The starting design is a nanobody that meets its target, a DUF4878 domain-containing protein from an Actinomycetes bacterium, mainly through CDR3. That loop reaches across helices, strands and loops, while CDR1, CDR2 and part of the framework rest against the helical side.

Target: MRRLTAILATVTVALSGCGRSAEDEVASTMHGYLDAFVSGDGAKACSLMASATRRAFVARIRSTMGTSDCGIALDRIHNQAGPRVLAALRKVKVTDVKIQGDHATAVLATAARSTFTDLQKEHGHWRIAAAPGAQ

Starting nanobody: QVQLVETGGGSVQAGDSLTLSCAASERISLLILLGWYRQVPGKEREPVAALIGNDSSPNYADSVEGRFTISRDNAKNTMYLRMSSLKPEDTAVYYCAALRLEEFGYLKDYWGQGTQVTVSS

Predicted complex (target, then binder):
Amino acid sequence: MRRLTAILATVTVALSGCGRSAEDEVASTMHGYLDAFVSGDGAKACSLMASATRRAFVARIRSTMGTSDCGIALDRIHNQAGPRVLAALRKVKVTDVKIQGDHATAVLATAARSTFTDLQKEHGHWRIAAAPGAQ
Amino acid sequence: QVQLVETGGGSVQAGDSLTLSCAASERISLLILLGWYRQVPGKEREPVAALIGNDSSPNYADSVEGRFTISRDNAKNTMYLRMSSLKPEDTAVYYCAALRLEEFGYLKDYWGQGTQVTVSS
């Protein structure tokens, strides 16, 4: 005679990946921008800039770089940066993400230095507000 | 910090030539953009000429193309603006400027203090 003991299946534990928290989304956006720039994908990097930040960047580079295309400008900046600068950008870490509504701040850090950066949420997506030309 | 110092400004007659120099405190071969800008009092500063990276294809404002030549000497850390066929309309304070890719991927402008160019008719 077989005896069956019913065991209560009380909990299914699902571990969330990094992409579930709002802080992880902000950090992923910042890394996505840096990775796109470092790999020479200026079009991708531009797509991650906030609209106002992208417009300000284009206005700044239009008369000085012979183009009004944000992606072409970032590709040219990438080509001039050189391998040592690009390698340094690959080492940047994103920490201390703080979100308040549609605005976020984060710390960009290397072994030697750190700085604050800003992101803005646009149409449900985080975007870089302190990218090249934002200053 | 990049320091930029202009020299070579002065007063000349229409049709004359003048060469401006811009000395930099760091190697100019490492700068993304080198340029000359000018400002007439009461007006916005406007671009005149620019070099992008180490590319030999400079950009000029329409009003100076064919008359002005931007150049660089990396060994001397110096940029030049050779101005020929000067017109009274070229009278302005001339600024050199550099665009540097900073740590963390930001672009930052550096400006000189400016040098006066005056062209009399």
């Amino acid at each position: 005679m077989r005896r069956l003991t019913a065991i209560l299946a009380t909990v299914t534990v699902a571990l969330s990946g990094c992409g579930r928290s709002a802080e992880d989304e902000v950090a992923s956006t910042m890394h996505g921008y840096l990775d796109a720039f470092v790999s020479g994908d200026g079009a991708k990097a531009c797509s991650l800039m906030a609209s106002a930040t992208r417009r300000a960047f284009v206005a700044r580079i239009r008369s000085t770089m012979g183009t009004s295309d944000c992606g072409i400008a970032l590709d040219r900046i990438h080509n001039q940066a050189g391998p040592r600068v690009l390698a340094a950008l690959r080492k940047v870490k994103v920490t201390d993400v703080k979100i308040q509504g549609d605005h976020a701040t984060a710390v960009l850090a290397t072994a030697a230095r750190s700085t604050f950066t800003d992101l803005q949420k646009e149409h449900g997506h985080w975007r870089i507000a302190a990218a090249p030309g934002a200053q | 910090q990049v320091q930029l110092v202009e020299t070579g400004g002065g007063s000349v007659q229409a049709g004359d030539s003048l060469t401006l120099s811009c000395a930099a405190s760091e190697r100019i071969s490492l700068l993304i953009l080198l340029g000359w800008y000018r400002q007439v009092p009461g007006k916005e500063r406007e671009p005149v000429a620019a070099l992008i990276g180490n590319d030999s294809s400079p950009n000029y404002a329409d009003s100076v193309e064919g008359r002005f030549t931007i150049s660089r000497d990396n060994a001397k850390n110096t940029m030049y603006l050779r101005m020929s066929s000067l017109k009274p309309e070229d009278t302005a304070v001339y600024y050199c400027a550099a665009l540097r890719l900073e740590e963390f991927g930001y672009l930052k402008d550096y400006w000189g203090q400016g040098t006066q160019v005056t062209v009399s008719s």

Residues are numbered sequentially along each chain, not by an antibody scheme. All structures and binding outcomes here are computed, with no measured affinities behind them. Each round mutates the parent, the best nanobody so far.

Round 1 makes I52T and F104L. Binder I52 touches target M65, and F104 lies against target V92, L108 to T110 and R113 to T115. The pair is predicted to diminish binding. Threonine only grazes the target, and leucine loses target L108 and T110. Both smaller side chains probably bury less nonpolar surface.

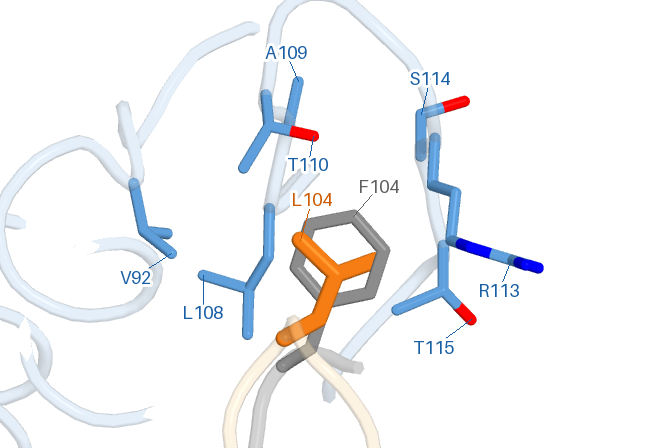
F104L beside target V92, L108 to T110 and R113 to T115, with the old side chain gray, the new one orange and target residues blue. Dashes in these pictures mark polar contacts in a single prediction; the discussion ignores those that don't recur across predictions.

Round 2 tries L107F and D109M. Binder L107 contacts target F57, I77 and P132, with its backbone hydrogen-bonded to target R60, which also forms a salt bridge with binder D109. These mutations are expected to hurt badly. No reliable pose emerges. Methionine cannot keep the salt bridge, and the ring may crowd its neighbors, but their effects cannot be separated.

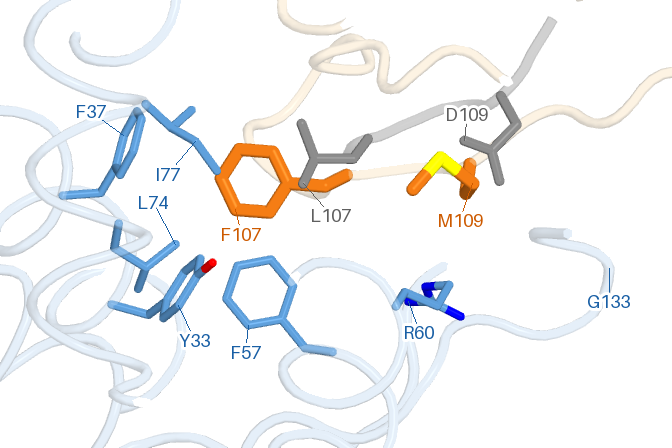
L107F and D109M with target F37, F57, R60 and I77.

In round 3, I32L and L33A alter CDR1, where I32 touches target I77 and Q80, and L33 touches target T64 and M65. Predicted binding is about unchanged, so the parent stays. Leucine keeps the contacts of I32, while alanine only brushes target T64, suggesting that bulk at binder position 33 matters little here.

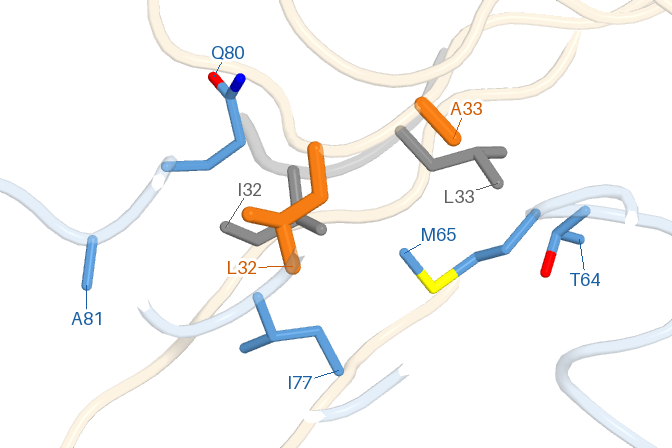
I32L and L33A near target T64, M65, I77 and Q80.

Round 4 pairs I32L, again beside target I77 and Q80, with L101F. Binder L101 sits in a hydrophobic patch formed by target F37, I77, A81 and V85. The combination is expected to hurt. The pose is too uncertain to explain why, though both positions border target I77 and could interfere with each other.

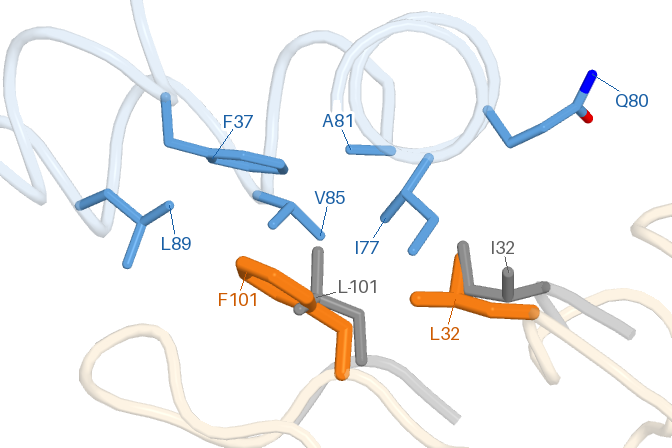
L101F and I32L among target F37, I77, Q80, A81 and V85.

Round 5 brings I52P and L101S, replacing the residues against target M65 and the F37 patch, respectively. This is predicted to diminish binding sharply. The complex has no dependable pose. Serine is small and polar for such a greasy site, and proline may distort CDR2.

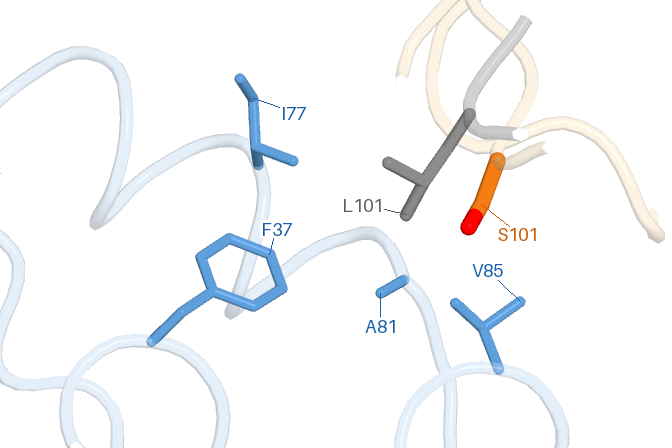
L101S at target F37, I77, A81 and V85.

Round 6 tests I52F alone, at the contact with target M65. Predicted binding holds roughly level, and the mutation is set aside. The ring adds target R76 and I77, but binder L101 loses target I77 and A81, and binder L107 loses its bond to target R60. Gains and losses may cancel.

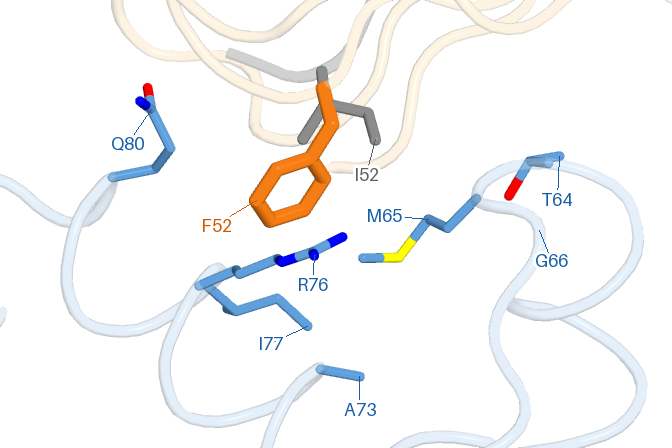
I52F alongside target M65, R76 and I77.

Round 7 makes E103Y, changing a glutamate that lies along target R113 and forms a salt bridge with it. The swap is expected to hurt. Tyrosine still touches the arginine but carries no charge, so the lost ion pair is the likely cause.

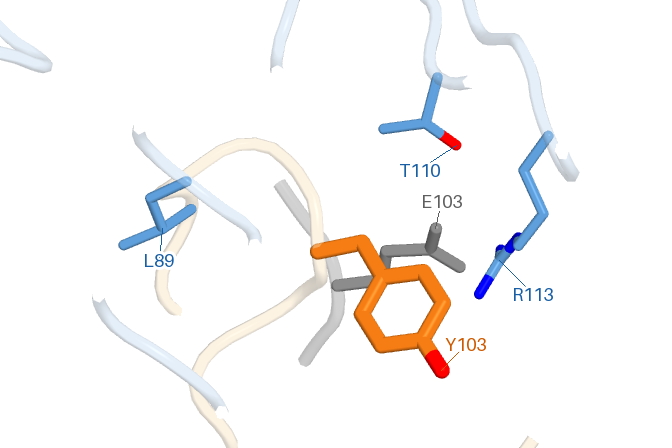
E103Y next to target L89, T110 and R113.

In round 8, F104M replaces the ring seated between target V92 and the strands bearing L108 and T115. It is predicted to diminish binding. Methionine keeps much of the site but misses target V92 and S114. Since this mutation comes alone, it suggests that a flexible hydrophobic chain is a poor substitute for a broad, rigid ring.

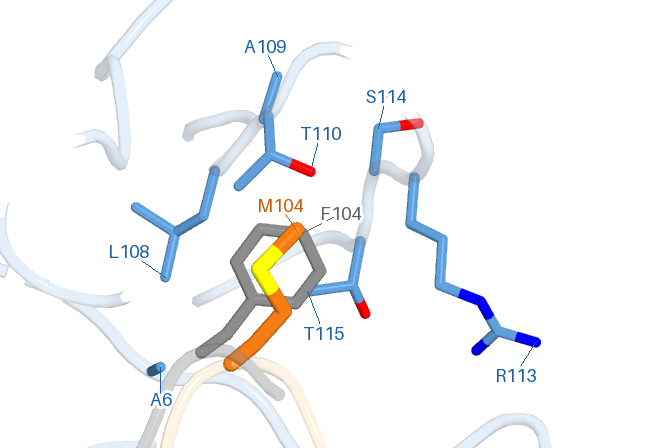
F104M against target L108 to T110 and R113 to T115.

Round 9 combines N54D with F104G. Binder N54 hydrogen-bonds through its backbone to target Q80, and F104 covers the strand site. A large loss of binding is predicted. No trustworthy pose remains. Glycine would leave that site empty and loosen CDR3, though the new charge may also contribute.

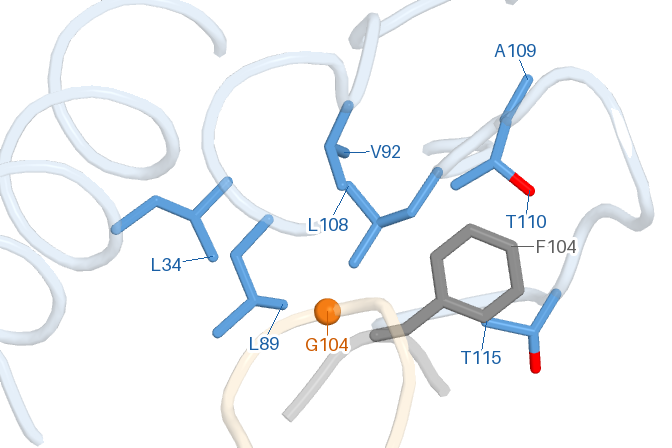
F104G with target V92, L108, A109, T110 and T115.

Round 10 applies L101I and F104S, at the target's F37 patch and strand site. Together they are expected to hurt. The nanobody shifts: isoleucine keeps only target F37 and I77, serine only target L108, and binder R100 comes near the like charge of target R113. Thinner packing at both sites probably lets the loop slip.

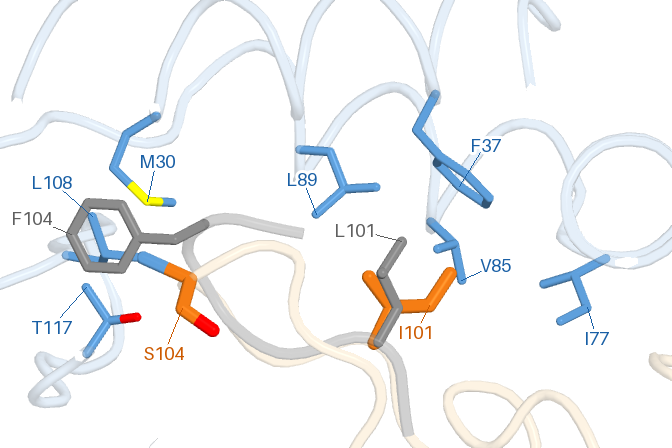
F104S and L101I near target F37, I77, V85 and L108, with the old binder laid onto the new pose.

Round 11 introduces G53L and Y106F. Binder G53 grazes target Q80, while Y106 hydrogen-bonds to target T117 and the F116 backbone and touches target A130 and Q135. Little change in binding is predicted, and the parent stands. Leucine finds no stable partner. Phenylalanine gives up the hydrogen bonds but rests on target L108 and Q135, which may compensate.

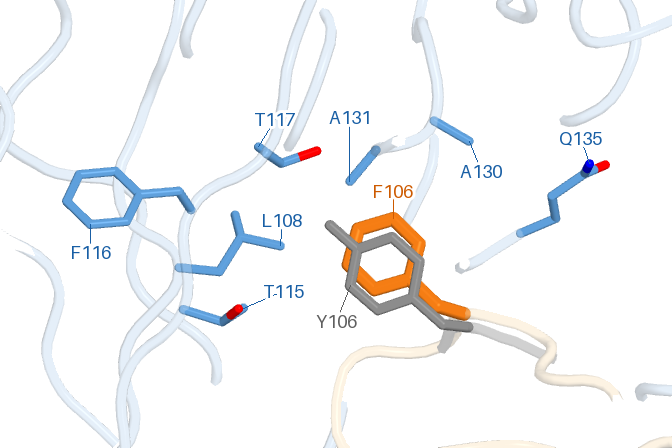
Y106F beside target L108, F116, T117, A130 and Q135.

Round 12 makes L99I and E103D. Binder L99 just reaches target R60, and E103 pairs with target R113. The mutations are predicted to boost binding, and both enter the parent. Isoleucine remains marginal, and aspartate keeps the salt bridge. A shorter acid might pay less entropy to hold it, but the contacts do not explain the gain or show which mutation provides it.

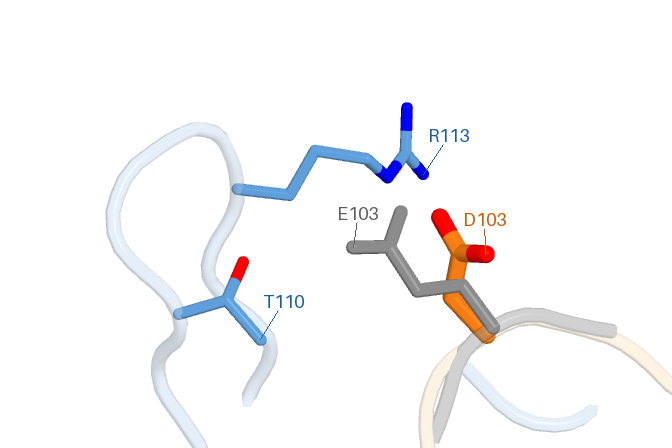
E103D with target T110 and R113.

Round 13 tries I52Y and K108D. In this parent, I52 touches target T64 and M65, and K108 lies against target Q135, hydrogen-bonding to its backbone. The pair is expected to hurt. Tyrosine bonds to the target backbone from T64 to G66, but aspartate abandons target Q135, and binder N54 loses its bond to target Q80. Those losses may outweigh the new bonds.

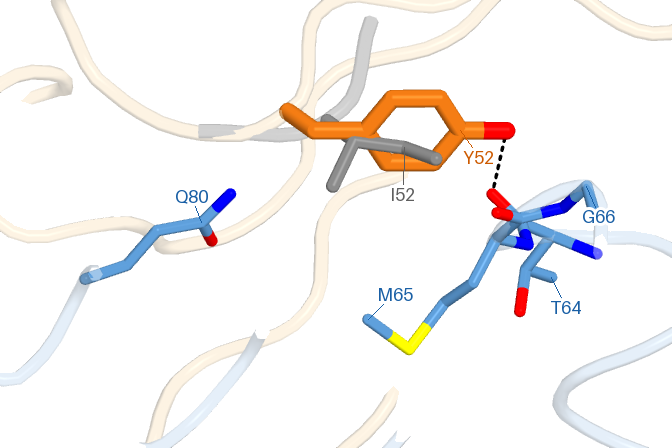
I52Y near target T64, M65, G66 and Q80.

In round 14, A50S and I52F change CDR2, where A50 touches target T64 and I52 touches target T64 and M65. This is expected to help, and both are carried forward. Serine hydrogen-bonds to the target T64 backbone, while the ring spans target M65, R76 and I77. I52F alone was neutral in an earlier parent, so serine may be the difference, or the two may cooperate.

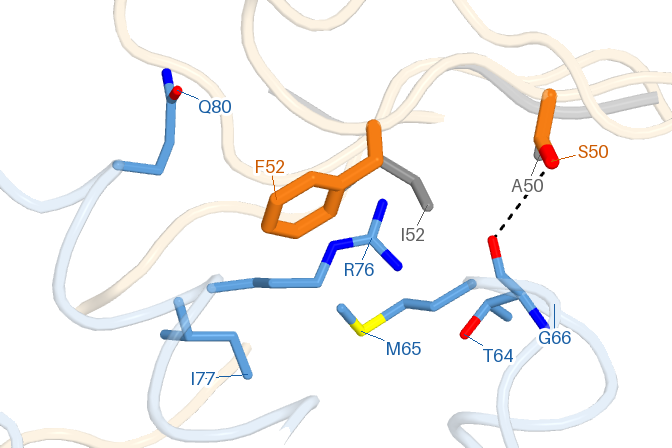
I52F and A50S among target T64, M65, R76 and I77.

Round 15 pairs L33A with G105P. Binder L33 touches target T64, and G105 skims target L89. The pair is predicted to diminish binding. The pose moves: alanine stays on target T64 and gains a backbone bond to target R60, proline grazes target Y33 and L34, and CDR1 loses its hold on target Q80. Since L33A was tolerated in round 3, proline's rigid backbone is the likelier cause.

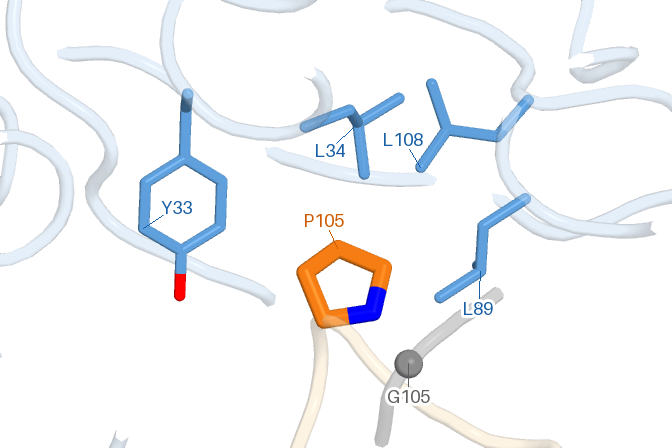
G105P near target Y33, L34, L89 and L108.

Round 16 makes L101F alone, in the patch of target F37, I77, A81 and V85. It is predicted to boost binding and joins the parent. The ring keeps these partners, probably filling the patch better. Binder G105 and Y106 gain hydrogen bonds to the backbones of target G133 and A130, respectively, although CDR1 loses some contacts. The contrast with round 4, which had I32L and a different parent, suggests that context matters.

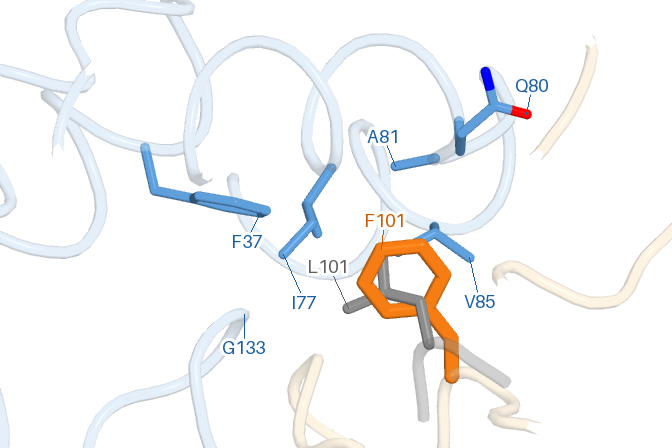
L101F within target F37, I77, A81 and V85.

Round 17 applies S50A and Y106F. Binder S50 bonds to the target T64 backbone. Y106 now bonds to target T117 and the A130 backbone, and touches target L108, A130 to P132 and Q135. Removing these hydroxyls is expected to hurt severely. Alanine merely touches target T64, phenylalanine retains only target L108, and CDR3 loses contact with target G133 and A134. Y106F was tolerated in round 11, so its hydroxyl may matter more in this parent, but S50A could share the blame.

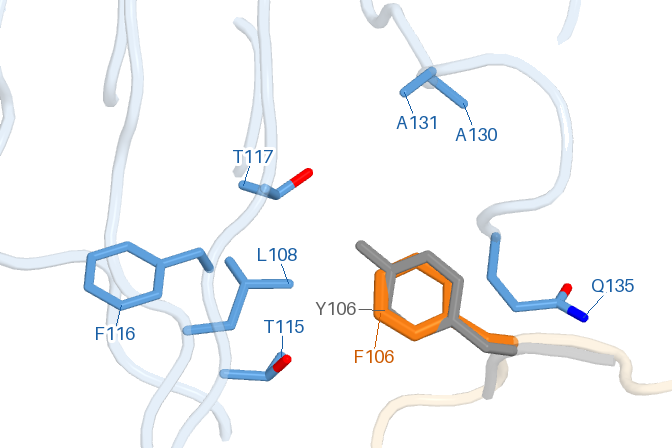
Y106F with target L108, T117, A130, A131 and Q135.

The best design comes from round 16 and carries A50S, I52F, L99I, L101F and E103D. It is predicted to bind far better than the start, with a confidently modelled interface.

Final nanobody: QVQLVETGGGSVQAGDSLTLSCAASERISLLILLGWYRQVPGKEREPVASLFGNDSSPNYADSVEGRFTISRDNAKNTMYLRMSSLKPEDTAVYYCAAIRFEDFGYLKDYWGQGTQVTVSS

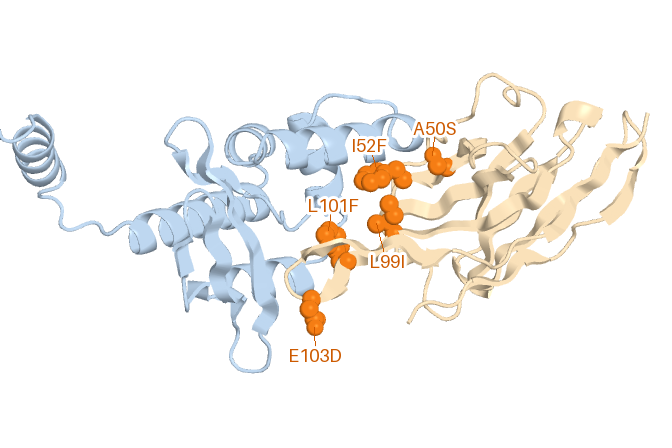
The final complex, with the target pale blue, the binder pale orange and side chains that differ from the start as orange spheres.

For this target, the predictions favor a CDR3 anchored by phenylalanines: binder F101 in the helical patch around target F37, and binder F104 across the strands beside target V92. They favor acids facing the target's arginines, with binder D103 at R113 and, on less direct evidence, binder D109 at R60. Binder Y106 supplies a ring and a hydroxyl near target T117 and A130, while binder G105 and L107 follow the target's C-terminal loop. In CDR2, the favored pairing is a small hydrogen-bond donor at position 50, facing target T64, and phenylalanine at 52, over target M65, R76 and I77.

The predictions disfavor shrinking binder position 104 or removing the charge at 103. From combined mutations, they also caution against a small polar residue at 101, proline at 52 or 105, an acid at 108, and stripping the hydroxyls from 50 and 106 together. CDR1 appears more forgiving, but a mutation's predicted effect can change with the residues around it.